Fitting a minibinder to a bacterial cupin domain

How does a small protein grip a surface that mixes charged loops with oily and aromatic side chains on strands? Polar groups need partners to replace the water they lose, while nonpolar ones need a matching shape. Our target, a bacterial (S)-ureidoglycine aminohydrolase cupin domain-containing protein, poses both problems. All structures and binding outcomes here are computed, not measured.

Target: MNPVPLHRESVVPQTSRPDPSRLVAGDPVHTTWNVEERGALFAGIWQSTPGKWRVAYDEWEYVHILSGHSVLTDDQGSETVLKTGDRWIIRPGFSGTWEVIETTVKDYVILA

Starting 72-residue binder: MKVEIQGFEFDAYALNDETAVVSLHRPADIFRFMRWAQENKGSPEMREAKRRLEEVRKLFGLPKIEMYFDGV

Each round edits the best design so far, called the incumbent.

Round 1 tries M34F in the binder's helix, where methionine touches target Q14. Is the variant predicted to bind more strongly?

Prediction: Yes, and it becomes the incumbent. The ring keeps that contact, and binder F69 gains a backbone hydrogen bond to target R17. A broader, stiffer side chain may seat the binder better.

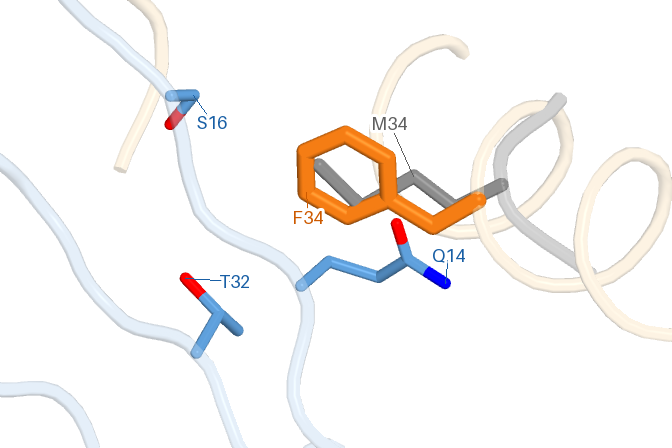
M34F near target Q14, S16 and T32, with the old side chain gray, the new one orange and target residues blue. The close-ups each come from a single predicted structure, whose polar contacts are dashed; the discussion ignores those that don't recur across predictions.

Round 2 makes F69W. This strand residue rests against target S16 and pairs backbones with R17. Would the swap improve our binder?

Prediction: No, a setback. Tryptophan still reaches S16 but loses the backbone bond, perhaps because its bulk displaces the strand.

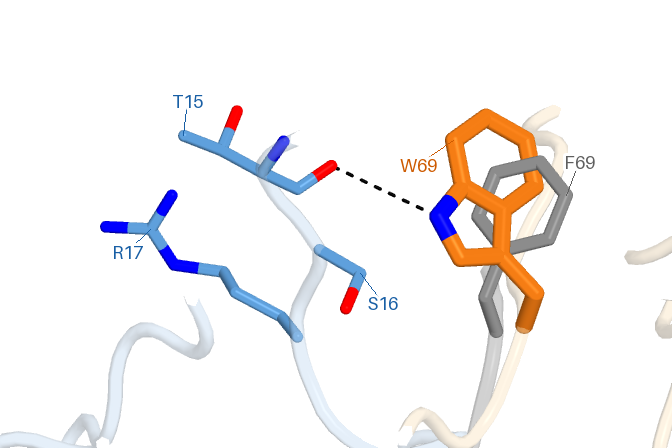
F69W beside target T15, S16 and R17.

Round 3 tries Y13N+R35N. The strand tyrosine hydrogen-bonds to target D19 and the S21 backbone, and the helix arginine forms a salt bridge with target E37. What happens to binding?

Prediction: It likely falls sharply. Binder N13 has no steady contact, and N35 offers E37 only a neutral hydrogen bond. Lost reach and lost charge could both contribute.

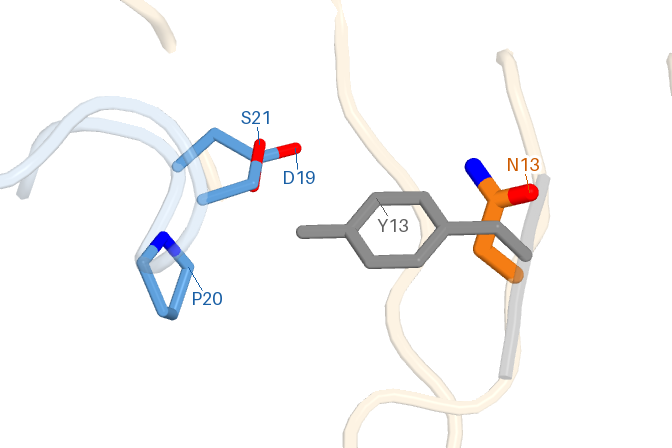
Y13N beside target D19, P20 and S21.

Round 4 edits two loops with H25W+G71S. The histidine touches target D19 and hydrogen-bonds to R22, while the glycine has no lasting partner. What is the consequence for binding?

Prediction: It strengthens, and both edits carry forward. Tryptophan lies against D19 and R22, serine hydrogen-bonds to target W53, and binder V72's backbone now bonds to target K106. A better-anchored tail is plausible, but neither edit can take sole credit.

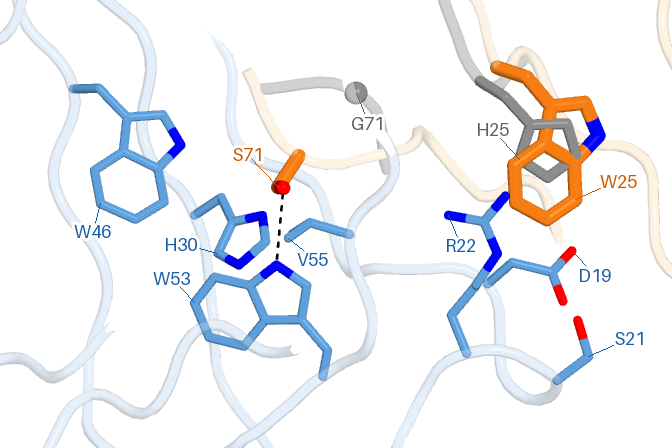
H25W+G71S among target D19, R22, H30, W46 and W53.

Round 5 makes Y68E, replacing a strand tyrosine that lies along the target loop from R17 to P20. Should we expect tighter binding?

Prediction: No, it appears much weaker. Glutamate touches only P20, and binder W25 loses its contacts. The edit probably sacrifices a broad packing surface while bringing negative charge near the target's acidic D19.

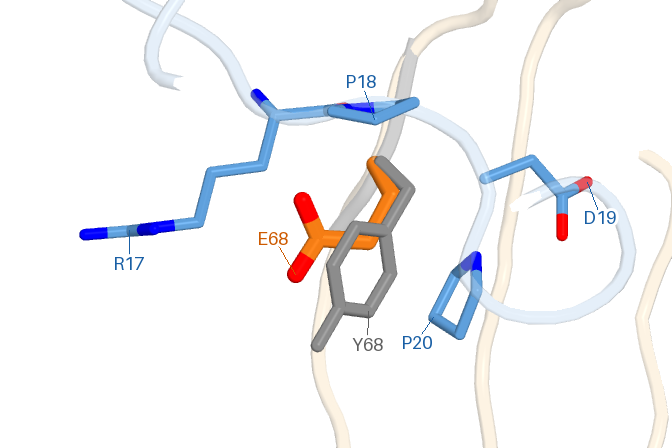
Y68E alongside target R17, P18, D19 and P20.

Round 6 combines Y68L+F69W, changing the neighboring rings that cover target S16 through P20. Would this improve on the incumbent?

Prediction: No, a large setback. Leucine retains only P20, and the backbone bond to target R17 disappears. F69W alone costs less in an earlier incumbent, suggesting that losing the tyrosine adds to the damage.

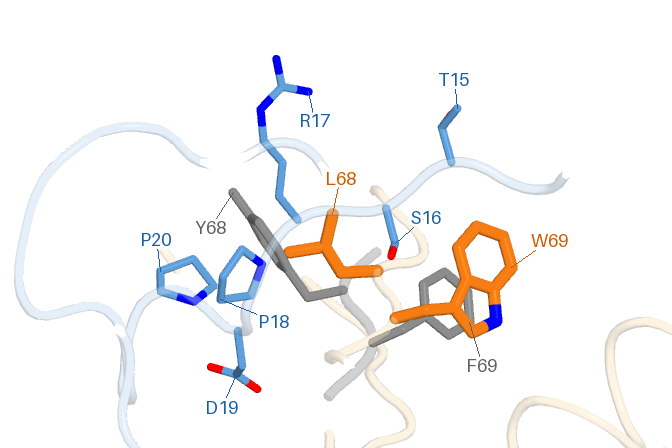
Y68L+F69W along target T15 through P20.

Round 7 tries F34L, where the binder's ring now touches target Q14 and T32. How does binding respond?

Prediction: It likely drops steeply. Leucine keeps Q14 but misses T32, so being hydrophobic seems insufficient without the ring's reach.

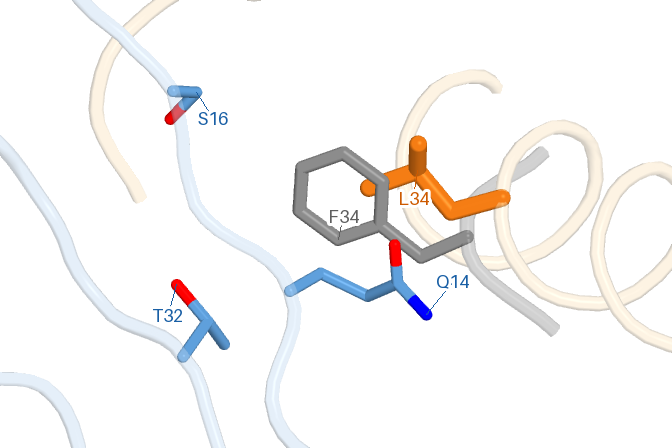
F34L near target Q14, S16 and T32.

Round 8 makes F34N, putting an amide in place of that same ring against target Q14 and T32. What does this do to binding?

Prediction: It becomes much weaker. Only the Q14 contact survives here, and binder W25, F31 and Y68 also lose some packing. The ring may help position the wider interface.

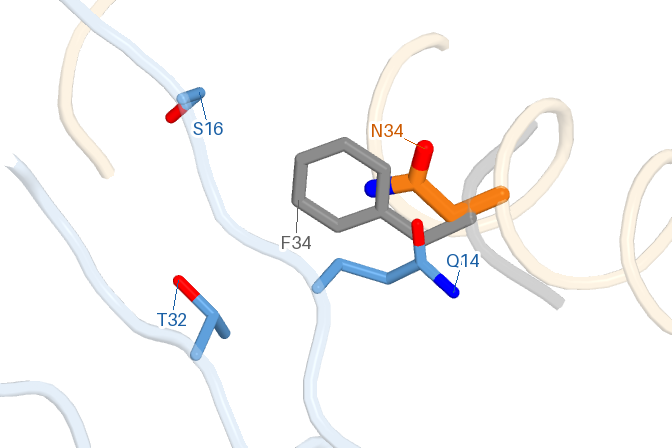
F34N near target Q14, S16 and T32.

Round 9 tries F69E+V72F. The phenylalanine meets target S16 and R17, and the terminal valine bonds through its backbone to target K106. Is stronger binding predicted?

Prediction: No, far weaker. The new terminal ring finds target W46 and I110, but glutamate only grazes S16, and the bonds to R17 and K106 vanish. The added packing apparently cannot cover those losses, though either edit could be responsible.

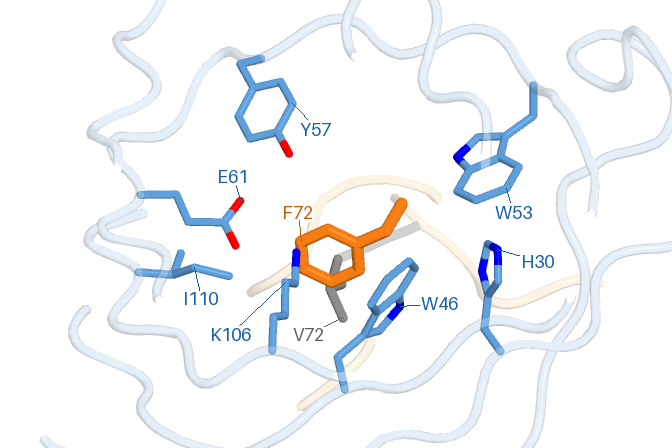
V72F among target W46, W53, K106 and I110.

Round 10 makes W25K+V72M. The tryptophan lies against target D19 and R22, and the valine has its backbone bond to target K106. Would switching give us a better binder?

Prediction: No, a lateral change, so the incumbent stays. Lysine forms a salt bridge with D19, while methionine keeps the K106 bond and touches target T32. Charge pairing may substitute for ring packing.

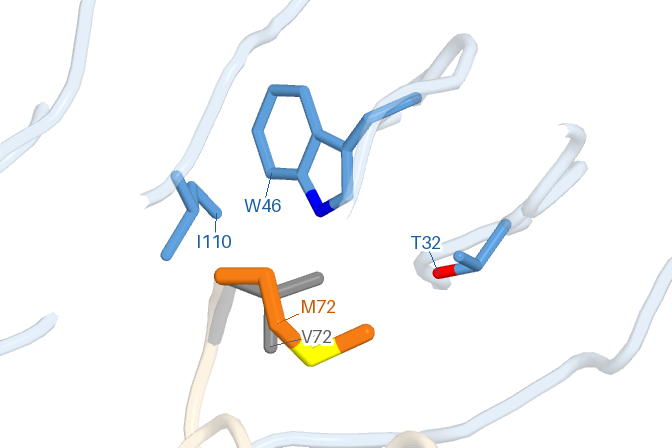
V72M near target T32, W46 and I110.

Round 11 tries F31I+D70E. The helix phenylalanine sits against target T32, N34, F42, Y108 and I110, and the loop aspartate pairs with target R22. What happens to binding?

Prediction: It likely stays put, and neither edit is kept. Isoleucine retains N34 and F42, and glutamate preserves the salt bridge. New contacts elsewhere, including binder R26 with target D58, may offset the lost packing.

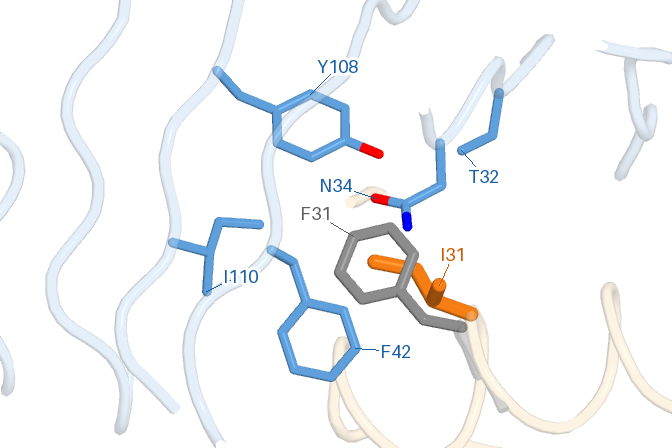
F31I facing target T32, N34, F42, Y108 and I110.

Round 12 edits the helix with R32H+Q38M. The arginine forms a salt bridge with target E37 and bonds to the G39 backbone, while the glutamine brushes target V12 and Q14. What effect does this have on binding?

Prediction: Essentially none, and the incumbent stands. Histidine hydrogen-bonds to E37 and methionine settles against V12, possibly balancing a polar loss with a packing gain.

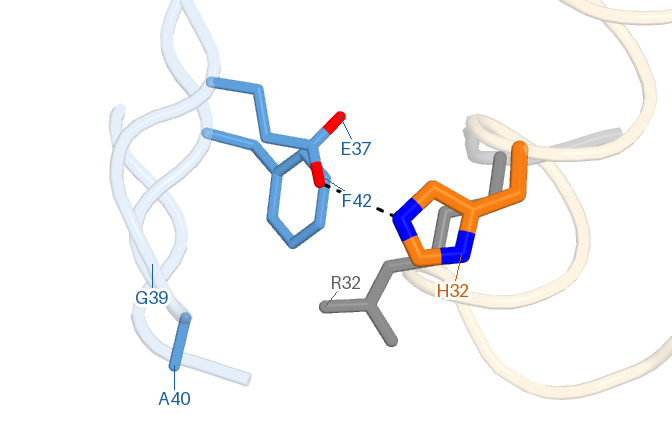
R32H beside target E37, G39, A40 and F42.

Round 13 makes L15I at a strand position touching target P20. Is this variant expected to bind more tightly?

Prediction: No, it appears comparable, so leucine stays. Isoleucine meets the same proline, which seems content with either hydrophobic shape.

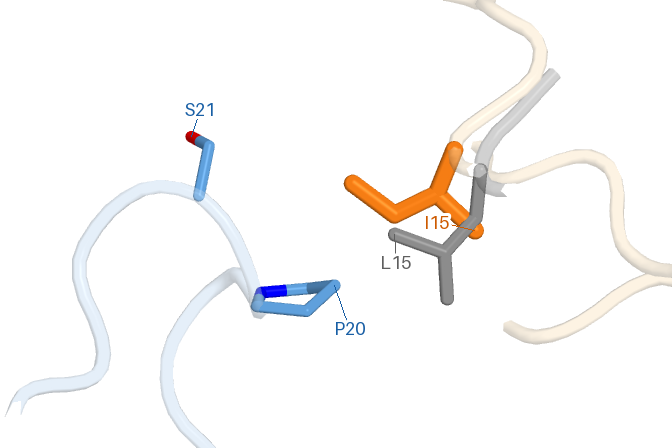
L15I beside target P20 and S21.

Round 14 tries F31V+R32E, replacing the ring on the target's F42 and Y108 patch and the arginine paired with target E37. Would this be an upgrade?

Prediction: No, a large setback. The binder cannot be placed reliably, so there are no new contacts to interpret. Valine may underfill the patch and glutamate may repel E37, but their effects cannot be separated.

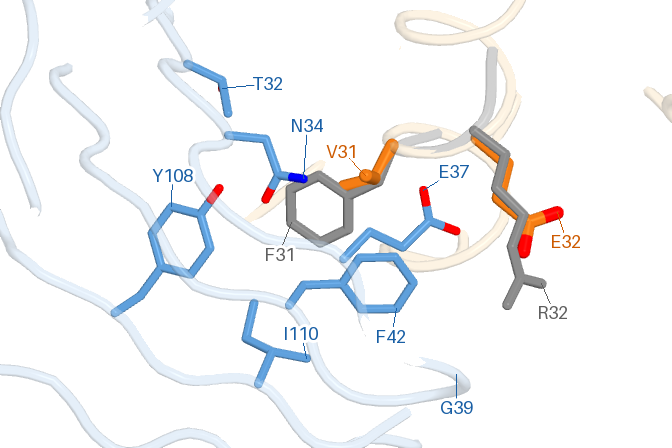
F31V+R32E near target N34, E37, F42 and Y108.

Round 15 makes Q38P, where the helix glutamine lightly contacts target V12 and Q14. Which way does binding go?

Prediction: Likely down. Proline touches Q14, but binder W25 loses target D19 and R22. Lacking a backbone amide hydrogen, proline may disturb the helix and shift the fit.

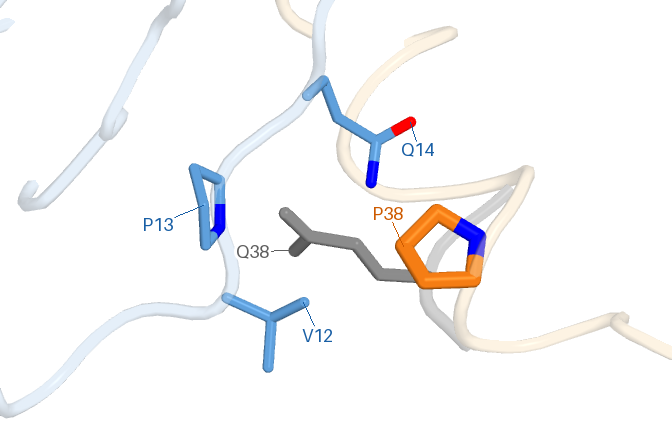
Q38P beside target V12, P13 and Q14.

Round 16 tries Y13V. The tyrosine currently leans on target D19 and hydrogen-bonds to it. What follows for binding?

Prediction: It becomes weaker. Valine makes no lasting contact, and the other contacts are unchanged. Like asparagine earlier, it is probably too short to reach the aspartate.

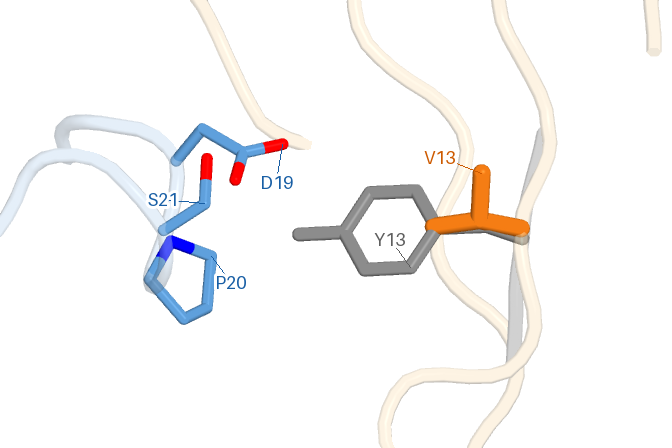
Y13V beside target D19, P20 and S21.

Round 17 makes F69G, removing the ring that rests on target S16 next to the backbone bond with R17. Is binding predicted to strengthen?

Prediction: No, it appears far weaker. Glycine's backbone bonds to S16 instead, and binder W25, F34 and Y68 lose some packing. Phenylalanine may hold the strand in a position that flexible glycine cannot maintain.

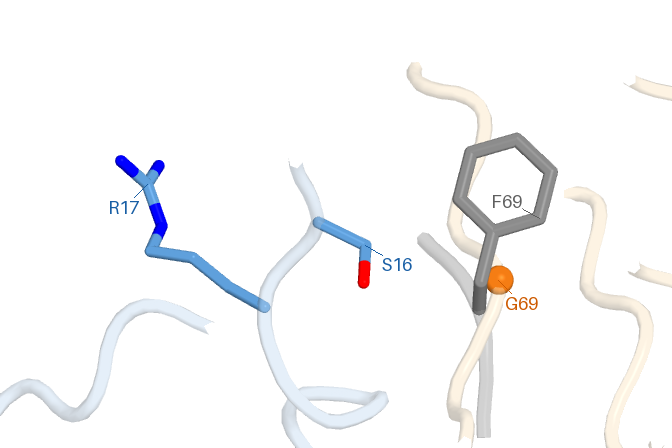
F69G beside target S16 and R17.

Round 18 tries F31L at the helix position touching target T32, N34, F42, Y108 and I110. Would the exchange improve our binder?

Prediction: Yes, an improvement, and the edit is kept. Leucine retains N34, F42 and Y108, and its backbone gains a hydrogen bond to N34, while binder W25 trades target D19 and R22 for A56. The smaller side chain may let the helix settle more favorably.

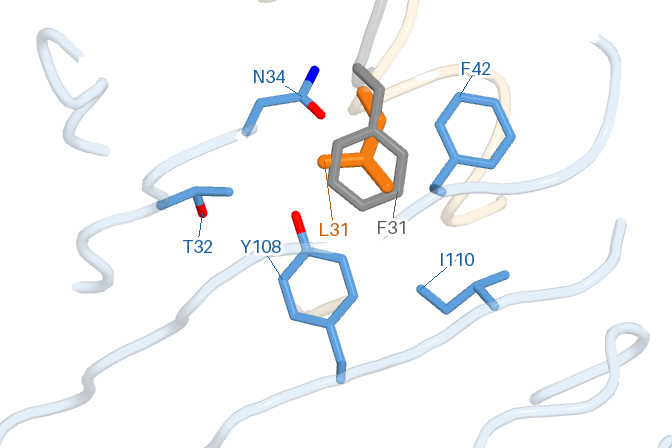
F31L facing target T32, N34, F42, Y108 and I110.

The best design overall carries H25W+F31L+M34F+G71S. It is predicted to bind far better than the start, with a confidently modelled interface.

Final binder: MKVEIQGFEFDAYALNDETAVVSLWRPADILRFFRWAQENKGSPEMREAKRRLEEVRKLFGLPKIEMYFDSV

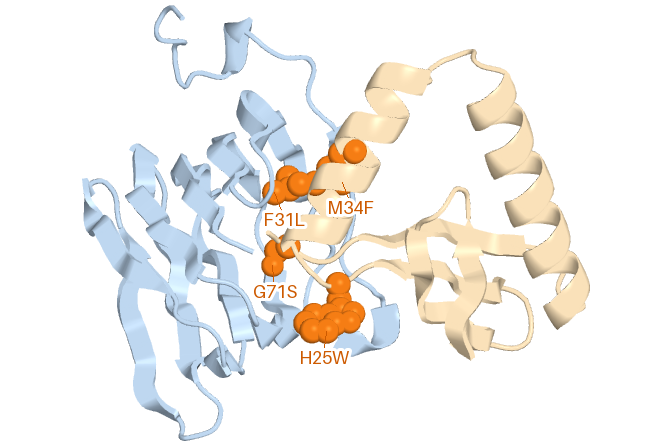
The final complex, with the target pale blue, the binder pale orange and side chains that differ from the start as orange spheres.

What does this target want? The predictions favor aromatic residues at the positions that carry the interface: binder F34 against target Q14 and T32, binder Y68 along target R17 to P20, binder F69 on target S16 with its backbone paired to R17, and binder Y13 reaching target D19. On the target's F42 and Y108 patch, they prefer leucine to phenylalanine at binder position 31.

Around these anchors, the favored design offers arginines 32 and 35 to target E37, an acid at 70 to target R22, and serine 71 to target W53, the last tested only alongside tryptophan 25. Binder positions 15, 25 and 72 appear to allow some variation. The predictions argue against smaller side chains at 13, 34, 68 or 69, tryptophan at 69, proline at helix position 38, and valine at 31 combined with an acid at 32.